The starting design was a 63-residue minibinder that laid one of its strands alongside a strand of its target, a BrnT family toxin from Hyphomicrobiales. All structures and changes in binding described here were predicted by computer, not measured in the lab.

Target sequence: MGQNEKCSWDDGKCSLNIINHGYDFADIEEAFDGRFLITRQDNRRDYGELRYNSLVEFKGRVINITFTPRGGRIHLISVRPASREERTVYHDKVKSR

Starting design: MEFEIEGEKFVLFLLPNGSILIVASKELVDQPTSKNEVILYIDAKNRYRVTLEGKKVKIEKLQ

Here is the predicted structure of the unmutated complex.
Amino acid sequence: MGQNEKCSWDDGKCSLNIINHGYDFADIEEAFDGRFLITRQDNRRDYGELRYNSLVEFKGRVINITFTPRGGRIHLISVRPASREERTVYHDKVKSR
Amino acid sequence: MEFEIEGEKFVLFLLPNGSILIVASKELVDQPTSKNEVILYIDAKNRYRVTLEGKKVKIEKLQ
Repeated sequence: MGQNEKCSWDDGKCSLNIINHGYDFADIEEAFDGRFLITRQDNRRDYGELRYNSLVEFKGRVINITFTPRGGRIHLISVRPASREERTVYHDKVKSR
Repeated sequence: MEFEIEGEKFVLFLLPNGSILIVASKELVDQPTSKNEVILYIDAKNRYRVTLEGKKVKIEKLQ
């Protein structure tokens, strides 16, 4: 339902994401602007579609963006702060580049 | 759109603003550097410039 130049999302999911994690999907497209991304396929369950997680620095914090490519956009599913383990992975991979 | 580097498969998506998104089944480290270019980091010494020129994916290994 919602979209901008890079992303799309379900408005209901966006509202829940703000409540649960404090991130508005409308603000997320800037994370895909030239920053280092660590992306992997999300295999935690059978979603009926391929899903991916990207770790990226956003407003001074590492976040985890769950998405699926859909309709020519990055369709956002959830955005949350990265866990301690995810932050370690991000910084190690960015350093070893 | 699919391409391979060193036997690993990647999928490239063109976004509406002209930038590109690359995904893979394995962990991928990359940096989008311009509208049509991404630097892929296979490891510390193996970097590739991936560009989309028209409908053709161009791959260049970097030093």

On the binder's fourth strand, Leu28 and Asp30 made backbone hydrogen bonds with target Thr39 and Leu37, and just before that strand Glu27 formed a salt bridge with target Lys93. The binder's Phe13, Leu15, Leu21 and Val23 covered a largely nonpolar target surface including Tyr52, Phe67, Pro69 and Ile74. Each candidate was made by swapping binder residues in the template, meaning the best design so far.

The binder bearing Leu14 to Ile, Glu27 to Leu and Leu28 to Lys was predicted to underperform the template by a wide margin. Glu27 had rested against target Ile38 and Arg40 while pairing with target Lys93. Losing an acid and adding a base near these positive residues may have hurt, but the candidate could not be placed reliably, so its contacts were unknown.

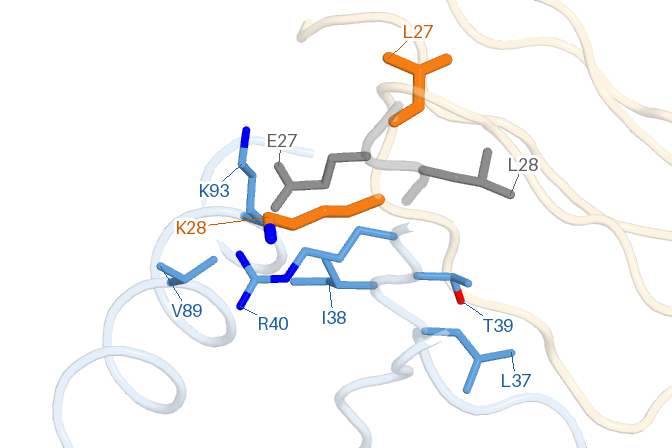
Glu27 to Leu and Leu28 to Lys are overlaid on the template's pose near target Ile38, Thr39, Arg40 and Lys93, with old side chains gray, new ones orange and target residues blue. In every panel, a dashed line is a polar contact in that particular model; the text follows the consensus of the predictions, so the two can differ.

Next came Phe13 to Tyr, Leu28 to Glu and Pro32 to Gln. This candidate was computed to bind far more weakly than the template. Phe13 had leaned on target Pro69, and Pro32 on target Gly34 and Leu37. Every swap added polarity, which plausibly suited those surfaces poorly, though no dependable complex emerged to show it.

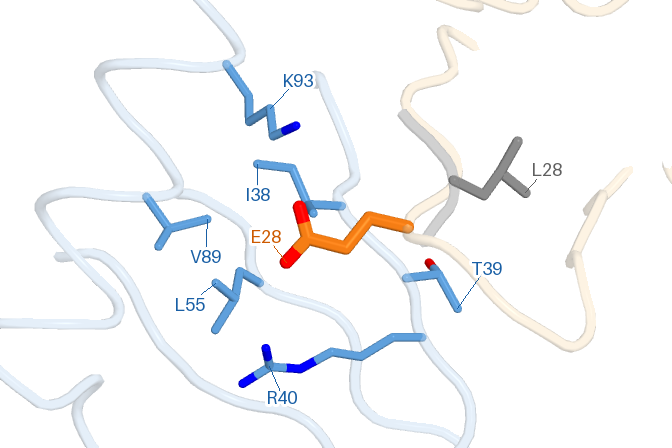
Leu28 to Glu is overlaid on the template's pose near target Ile38, Thr39 and Arg40.

With Phe13 to Met and Leu15 to Tyr, the binder was expected to stick much worse than the template. Leu15 had fitted among target Lys6, Arg73 and Ile74, where tyrosine may have been too bulky, and methionine removed the ring facing target Pro69. The new arrangement remained uncertain.

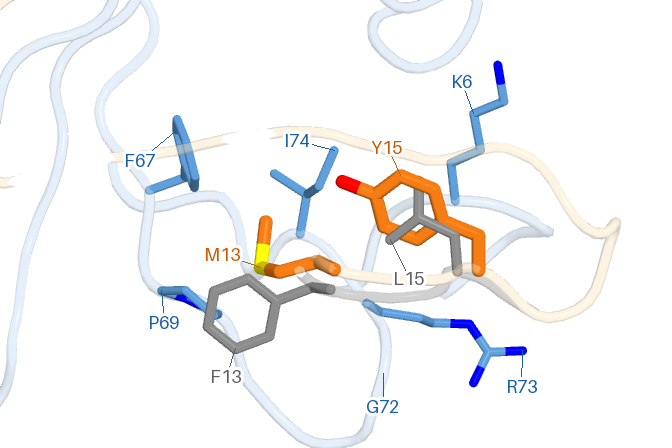
Leu15 to Tyr and Phe13 to Met are shown with target Lys6, Pro69, Arg73 and Ile74.

Glu27 to Val and Val29 to Ala rendered the binder far less sticky in the prediction. Both original residues had touched target Ile38 and Lys93. Shorter side chains would cover less of that surface, and valine cannot form a salt bridge, but without a credible pose these explanations remained inferences.

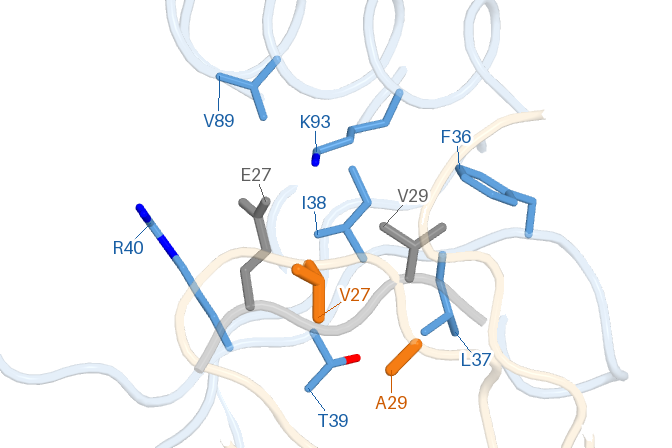
Glu27 to Val and Val29 to Ala are shown with target Ile38, Arg40 and Lys93.

The modelled outcome of Phe13 to Asn and Leu14 to Phe was a large loss of engagement. The candidate found no well-defined position. Leu14 had only grazed target Gly72, so losing the ring against target Pro69 seemed the likelier cause, although the swaps were not tested apart.

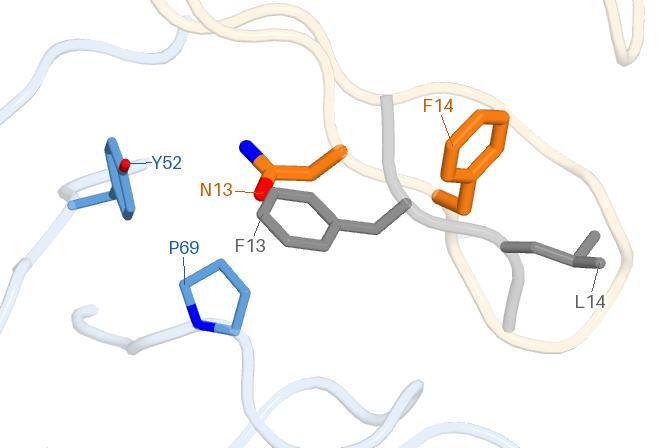
Phe13 to Asn and Leu14 to Phe are shown with target Tyr52 and Pro69.

Introducing Val23 to Gln, Gln31 to Val and Ala44 to Tyr sharply lowered predicted binding. Val23 had sat against target Tyr52 and Phe67, an aromatic patch probably less welcoming to an amide. Gln31 had hydrogen-bonded to the backbone of target Gly34, while Ala44 had been peripheral. What replaced these contacts could not be established.

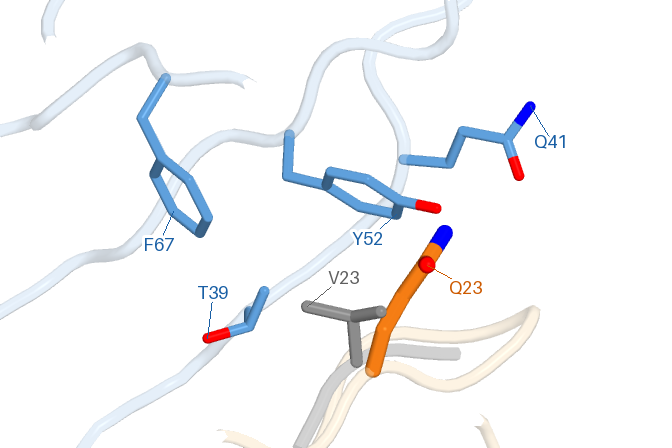
Val23 to Gln is overlaid on the template's pose near target Tyr52 and Phe67.

The candidate bearing Leu15 to Phe and Leu21 to Phe underperformed the template in predicted binding. Both leucines had met target Ile74. Since phenylalanine is also nonpolar, size or shape was the probable difficulty, though the pose was too uncertain to reveal any clash.

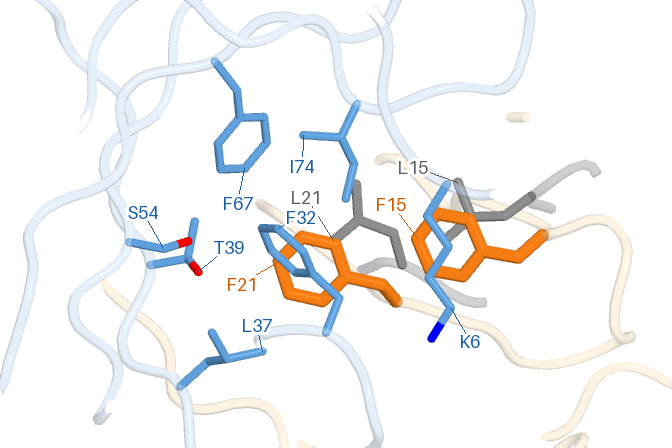
Leu21 to Phe and Leu15 to Phe are shown with target Lys6, Phe32, Phe67 and Ile74.

Phe13 to Asn, Leu14 to Trp and Leu15 to Glu were evaluated together, and this binder was predicted to bind far more weakly than the template. It had no trustworthy placement. Polar side chains at 13 and 15 presumably gave up the nonpolar cover over target Pro69 and Ile74.

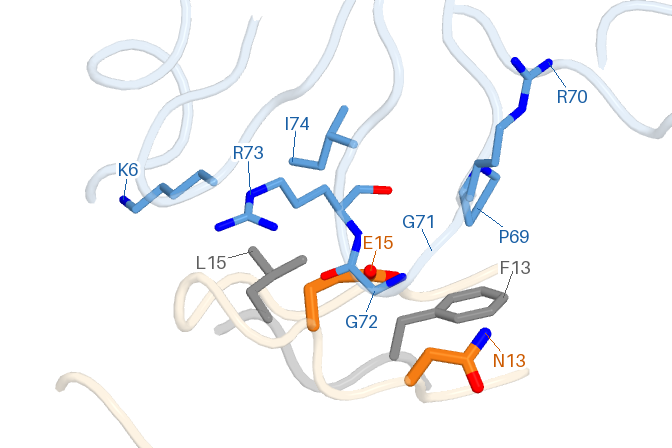
Leu15 to Glu and Phe13 to Asn are overlaid on the template's pose near target Pro69, Arg73 and Ile74.

The binder carrying Leu14 to Ala and Lys26 to Glu was expected to stick far worse than the template. The old residues had only brushed target Gly72 and Thr39, respectively, and the new complex was unresolved. The contacts did not explain this loss.

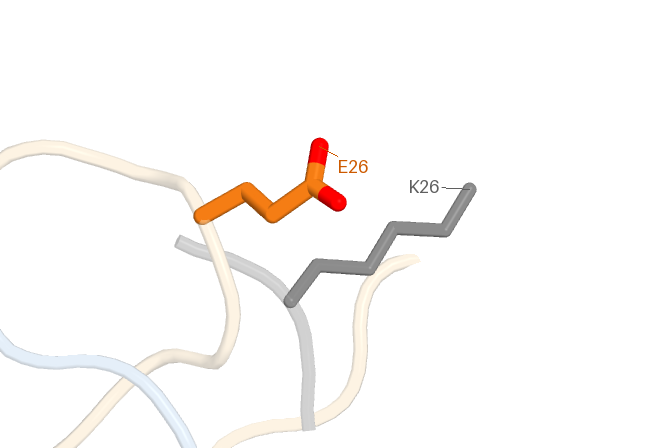
Lys26 to Glu is shown with no target residue close enough to be drawn.

Pro16 to Lys and Ala44 to Pro rendered the binder far stickier in the prediction, and this candidate became the template. Pro16 had rested on target Gly72 and Arg73, whereas Lys16 made a backbone-to-backbone hydrogen bond with that glycine. Proline lacks the amide hydrogen other residues can donate, so the benefit may have come from the backbone more than the charge. Nearby, Leu15 gained contact with target Gly72 and Leu21 with target Pro69, while Leu15 and Asn17 left target Lys6. Ala44 had skimmed target Ser96 and Arg97; Pro44 made no lasting contact, though an indirect contribution remained possible.

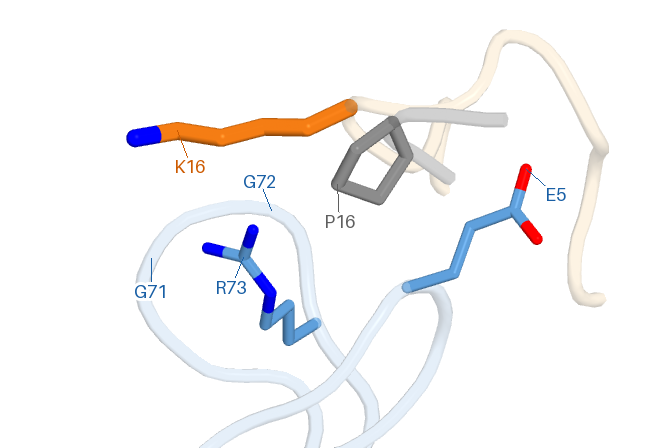
Pro16 to Lys is shown with target Glu5, Gly71, Gly72 and Arg73.

The computed outcome of Lys16 to Arg and Pro32 to Tyr was a large loss of engagement. In the template, these positions made backbone hydrogen bonds with target Gly72 and Gly34, respectively. Either larger side chain might have disturbed its site, but no reliable pose distinguished them.

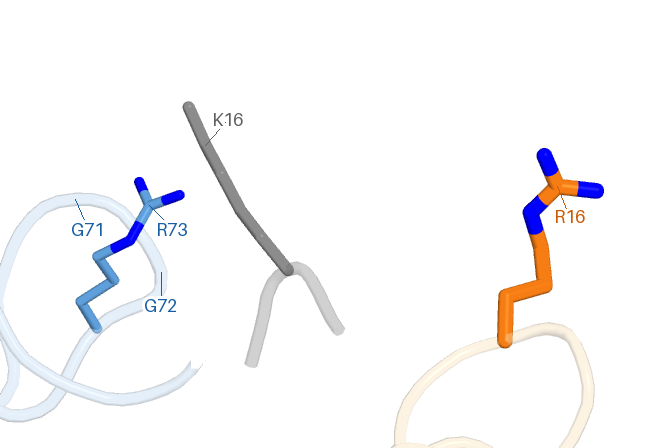
Lys16 to Arg is overlaid on the template's pose near target Gly71, Gly72 and Arg73.

Introducing Ser25 to Glu and Leu28 to Ile raised predicted binding, and both swaps were carried forward. Position 25 scarcely reached target Gln41 before or after. Ile28 kept the backbone hydrogen bond with target Thr39 and now also packed against it. Isoleucine branches close to the backbone and favors strands, so it may have both steadied the pairing and filled space beside it.

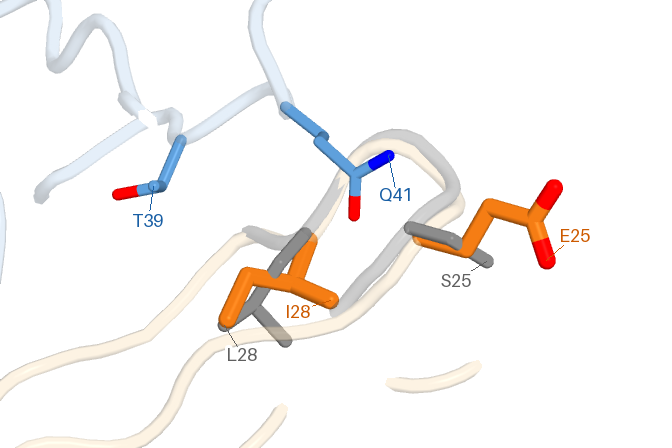
Leu28 to Ile and Ser25 to Glu are shown with target Thr39 and Gln41.

The binder bearing Leu21 to Glu and Gln31 to Leu was predicted to fall far short of the template. Leu21 had pressed against target Phe67 and Pro69, but glutamate hardly engaged this patch, consistent with the cost of burying a charge. Leu31 touched target Arg35 and Phe36 but lost glutamine's hydrogen bond to target Gly34. Binder Pro32 also lost its bond to that glycine.

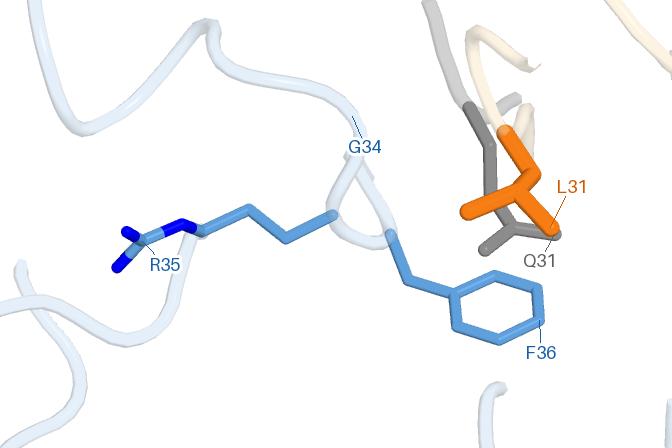
Gln31 to Leu is shown with target Gly34, Arg35 and Phe36.

Lys16 to Arg was then evaluated with Ile28 to Gly. This candidate was computed to bind far more weakly than the template. Arg16 kept the bond to target Gly72 and added one to the backbone of target Gly71, but brought its positive charge near target Arg73. Gly28 lost both packing and backbone pairing with target Thr39, perhaps because flexible glycine supports strands poorly. The binder shifted, drawing Leu15 off target Gly72 and Arg73 and Leu21 off target Pro69, and new contacts elsewhere evidently did not compensate.

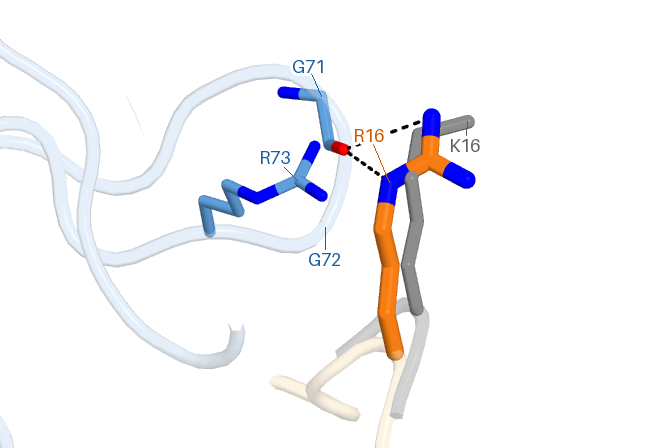
Lys16 to Arg is shown with target Gly71, Gly72 and Arg73.

With Lys26 to Glu, Asp30 to Ser and Pro32 to Ile, the binder was expected to stick better than the template, which it replaced. Position 26 stayed at the fringe, and Ser30 preserved the backbone bond with target Leu37. Ile32 retained the bond to target Gly34 and the contact with target Leu37 while also reaching target Phe32. That added nonpolar contact was a plausible source of the gain, though no candidate isolated it.

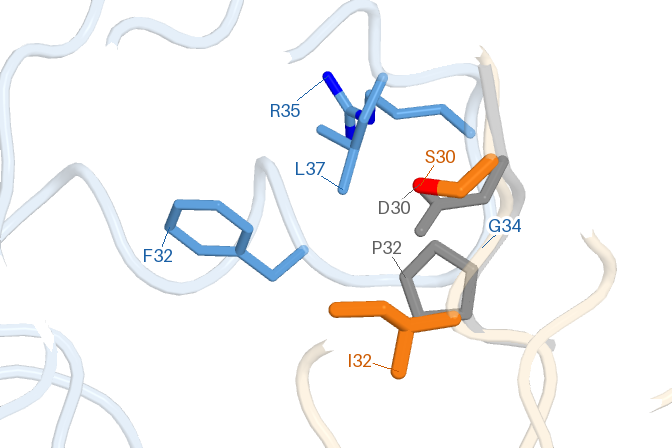
Pro32 to Ile and Asp30 to Ser are shown with target Phe32, Gly34 and Leu37.

Phe13 to Leu and Asn17 to Asp left the binder less sticky in the prediction. Leu13 still met target Pro69, but Leu21 moved from that proline to target Ile74. Asn17 had hydrogen-bonded to target Glu5, and aspartate put a negative charge beside that acid. Repulsion or the altered packing may have outweighed the salt bridge from Asp17 and the hydrogen bond from binder Ser19 that formed with target Lys6.

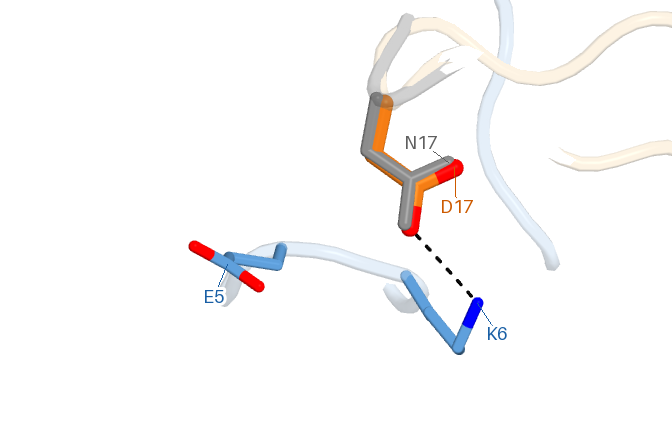
Asn17 to Asp is shown with target Glu5 and Lys6.

The predicted outcome of Glu27 to Leu and Tyr41 to Trp was a loss of engagement. Leu27 still lay against target Ile38, Arg40 and Lys93 but could not form the salt bridge, and Trp41 met target Phe36 and Arg97 as tyrosine had. Although binder Val23 and Pro44 gained contacts, Ile32 lost its hold on target Phe32 and Gly34. Either that loosening or the missing charge pair could have been responsible.

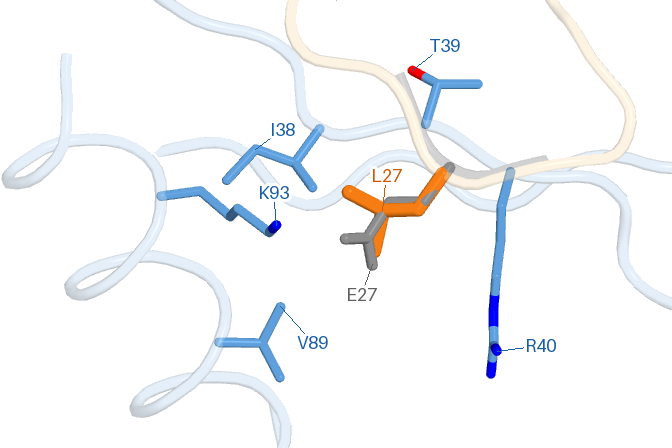
Glu27 to Leu is shown with target Ile38, Arg40 and Lys93.

The best design overall carried Pro16 to Lys, Ser25 to Glu, Lys26 to Glu, Leu28 to Ile, Asp30 to Ser, Pro32 to Ile and Ala44 to Pro. Its interface was modelled with confidence, and its predicted binding was far better than that of the start.

Final design: MEFEIEGEKFVLFLLKNGSILIVAEEEIVSQITSKNEVILYIDPKNRYRVTLEGKKVKIEKLQ

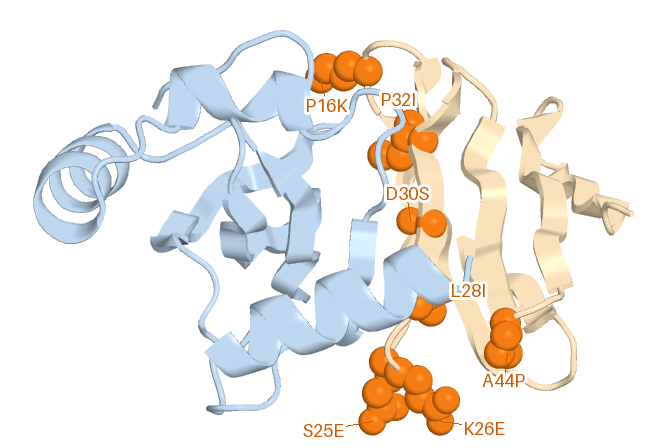
The whole final complex is shown with the target pale blue, the binder pale orange and side chains that differ from the start as orange spheres.

The predictions favored a binder whose backbone hydrogen-bonded to target Thr39, Leu37 and Gly34 through positions 28, 30 and 32, and to target Gly72 through position 16. Isoleucine suited 28 and 32, serine served at 30, and lysine was preferred at 16. Nonpolar side chains carried the neighboring surface: Phe13 and Leu21 on target Pro69, Leu15 on target Ile74, and Val23 on target Tyr52 and Phe67, while Val29 and Tyr41 covered target Phe36 and Arg97. The favored polar residues had specific partners, with Asn17 meeting target Glu5, Glu27 meeting target Lys93, and Gln31 meeting the backbone of target Gly34.

Because swaps always came in groups, the warnings applied to combinations more firmly than to single residues. The predictions disfavored candidates that put polar or charged groups in the nonpolar patch, replaced Phe13, placed aromatic rings at 15, 21 or 32, or removed the acid at 27. They also went against those with arginine at 16, aspartate at 17, a nonpolar residue at 31, or glycine or a charge at 28.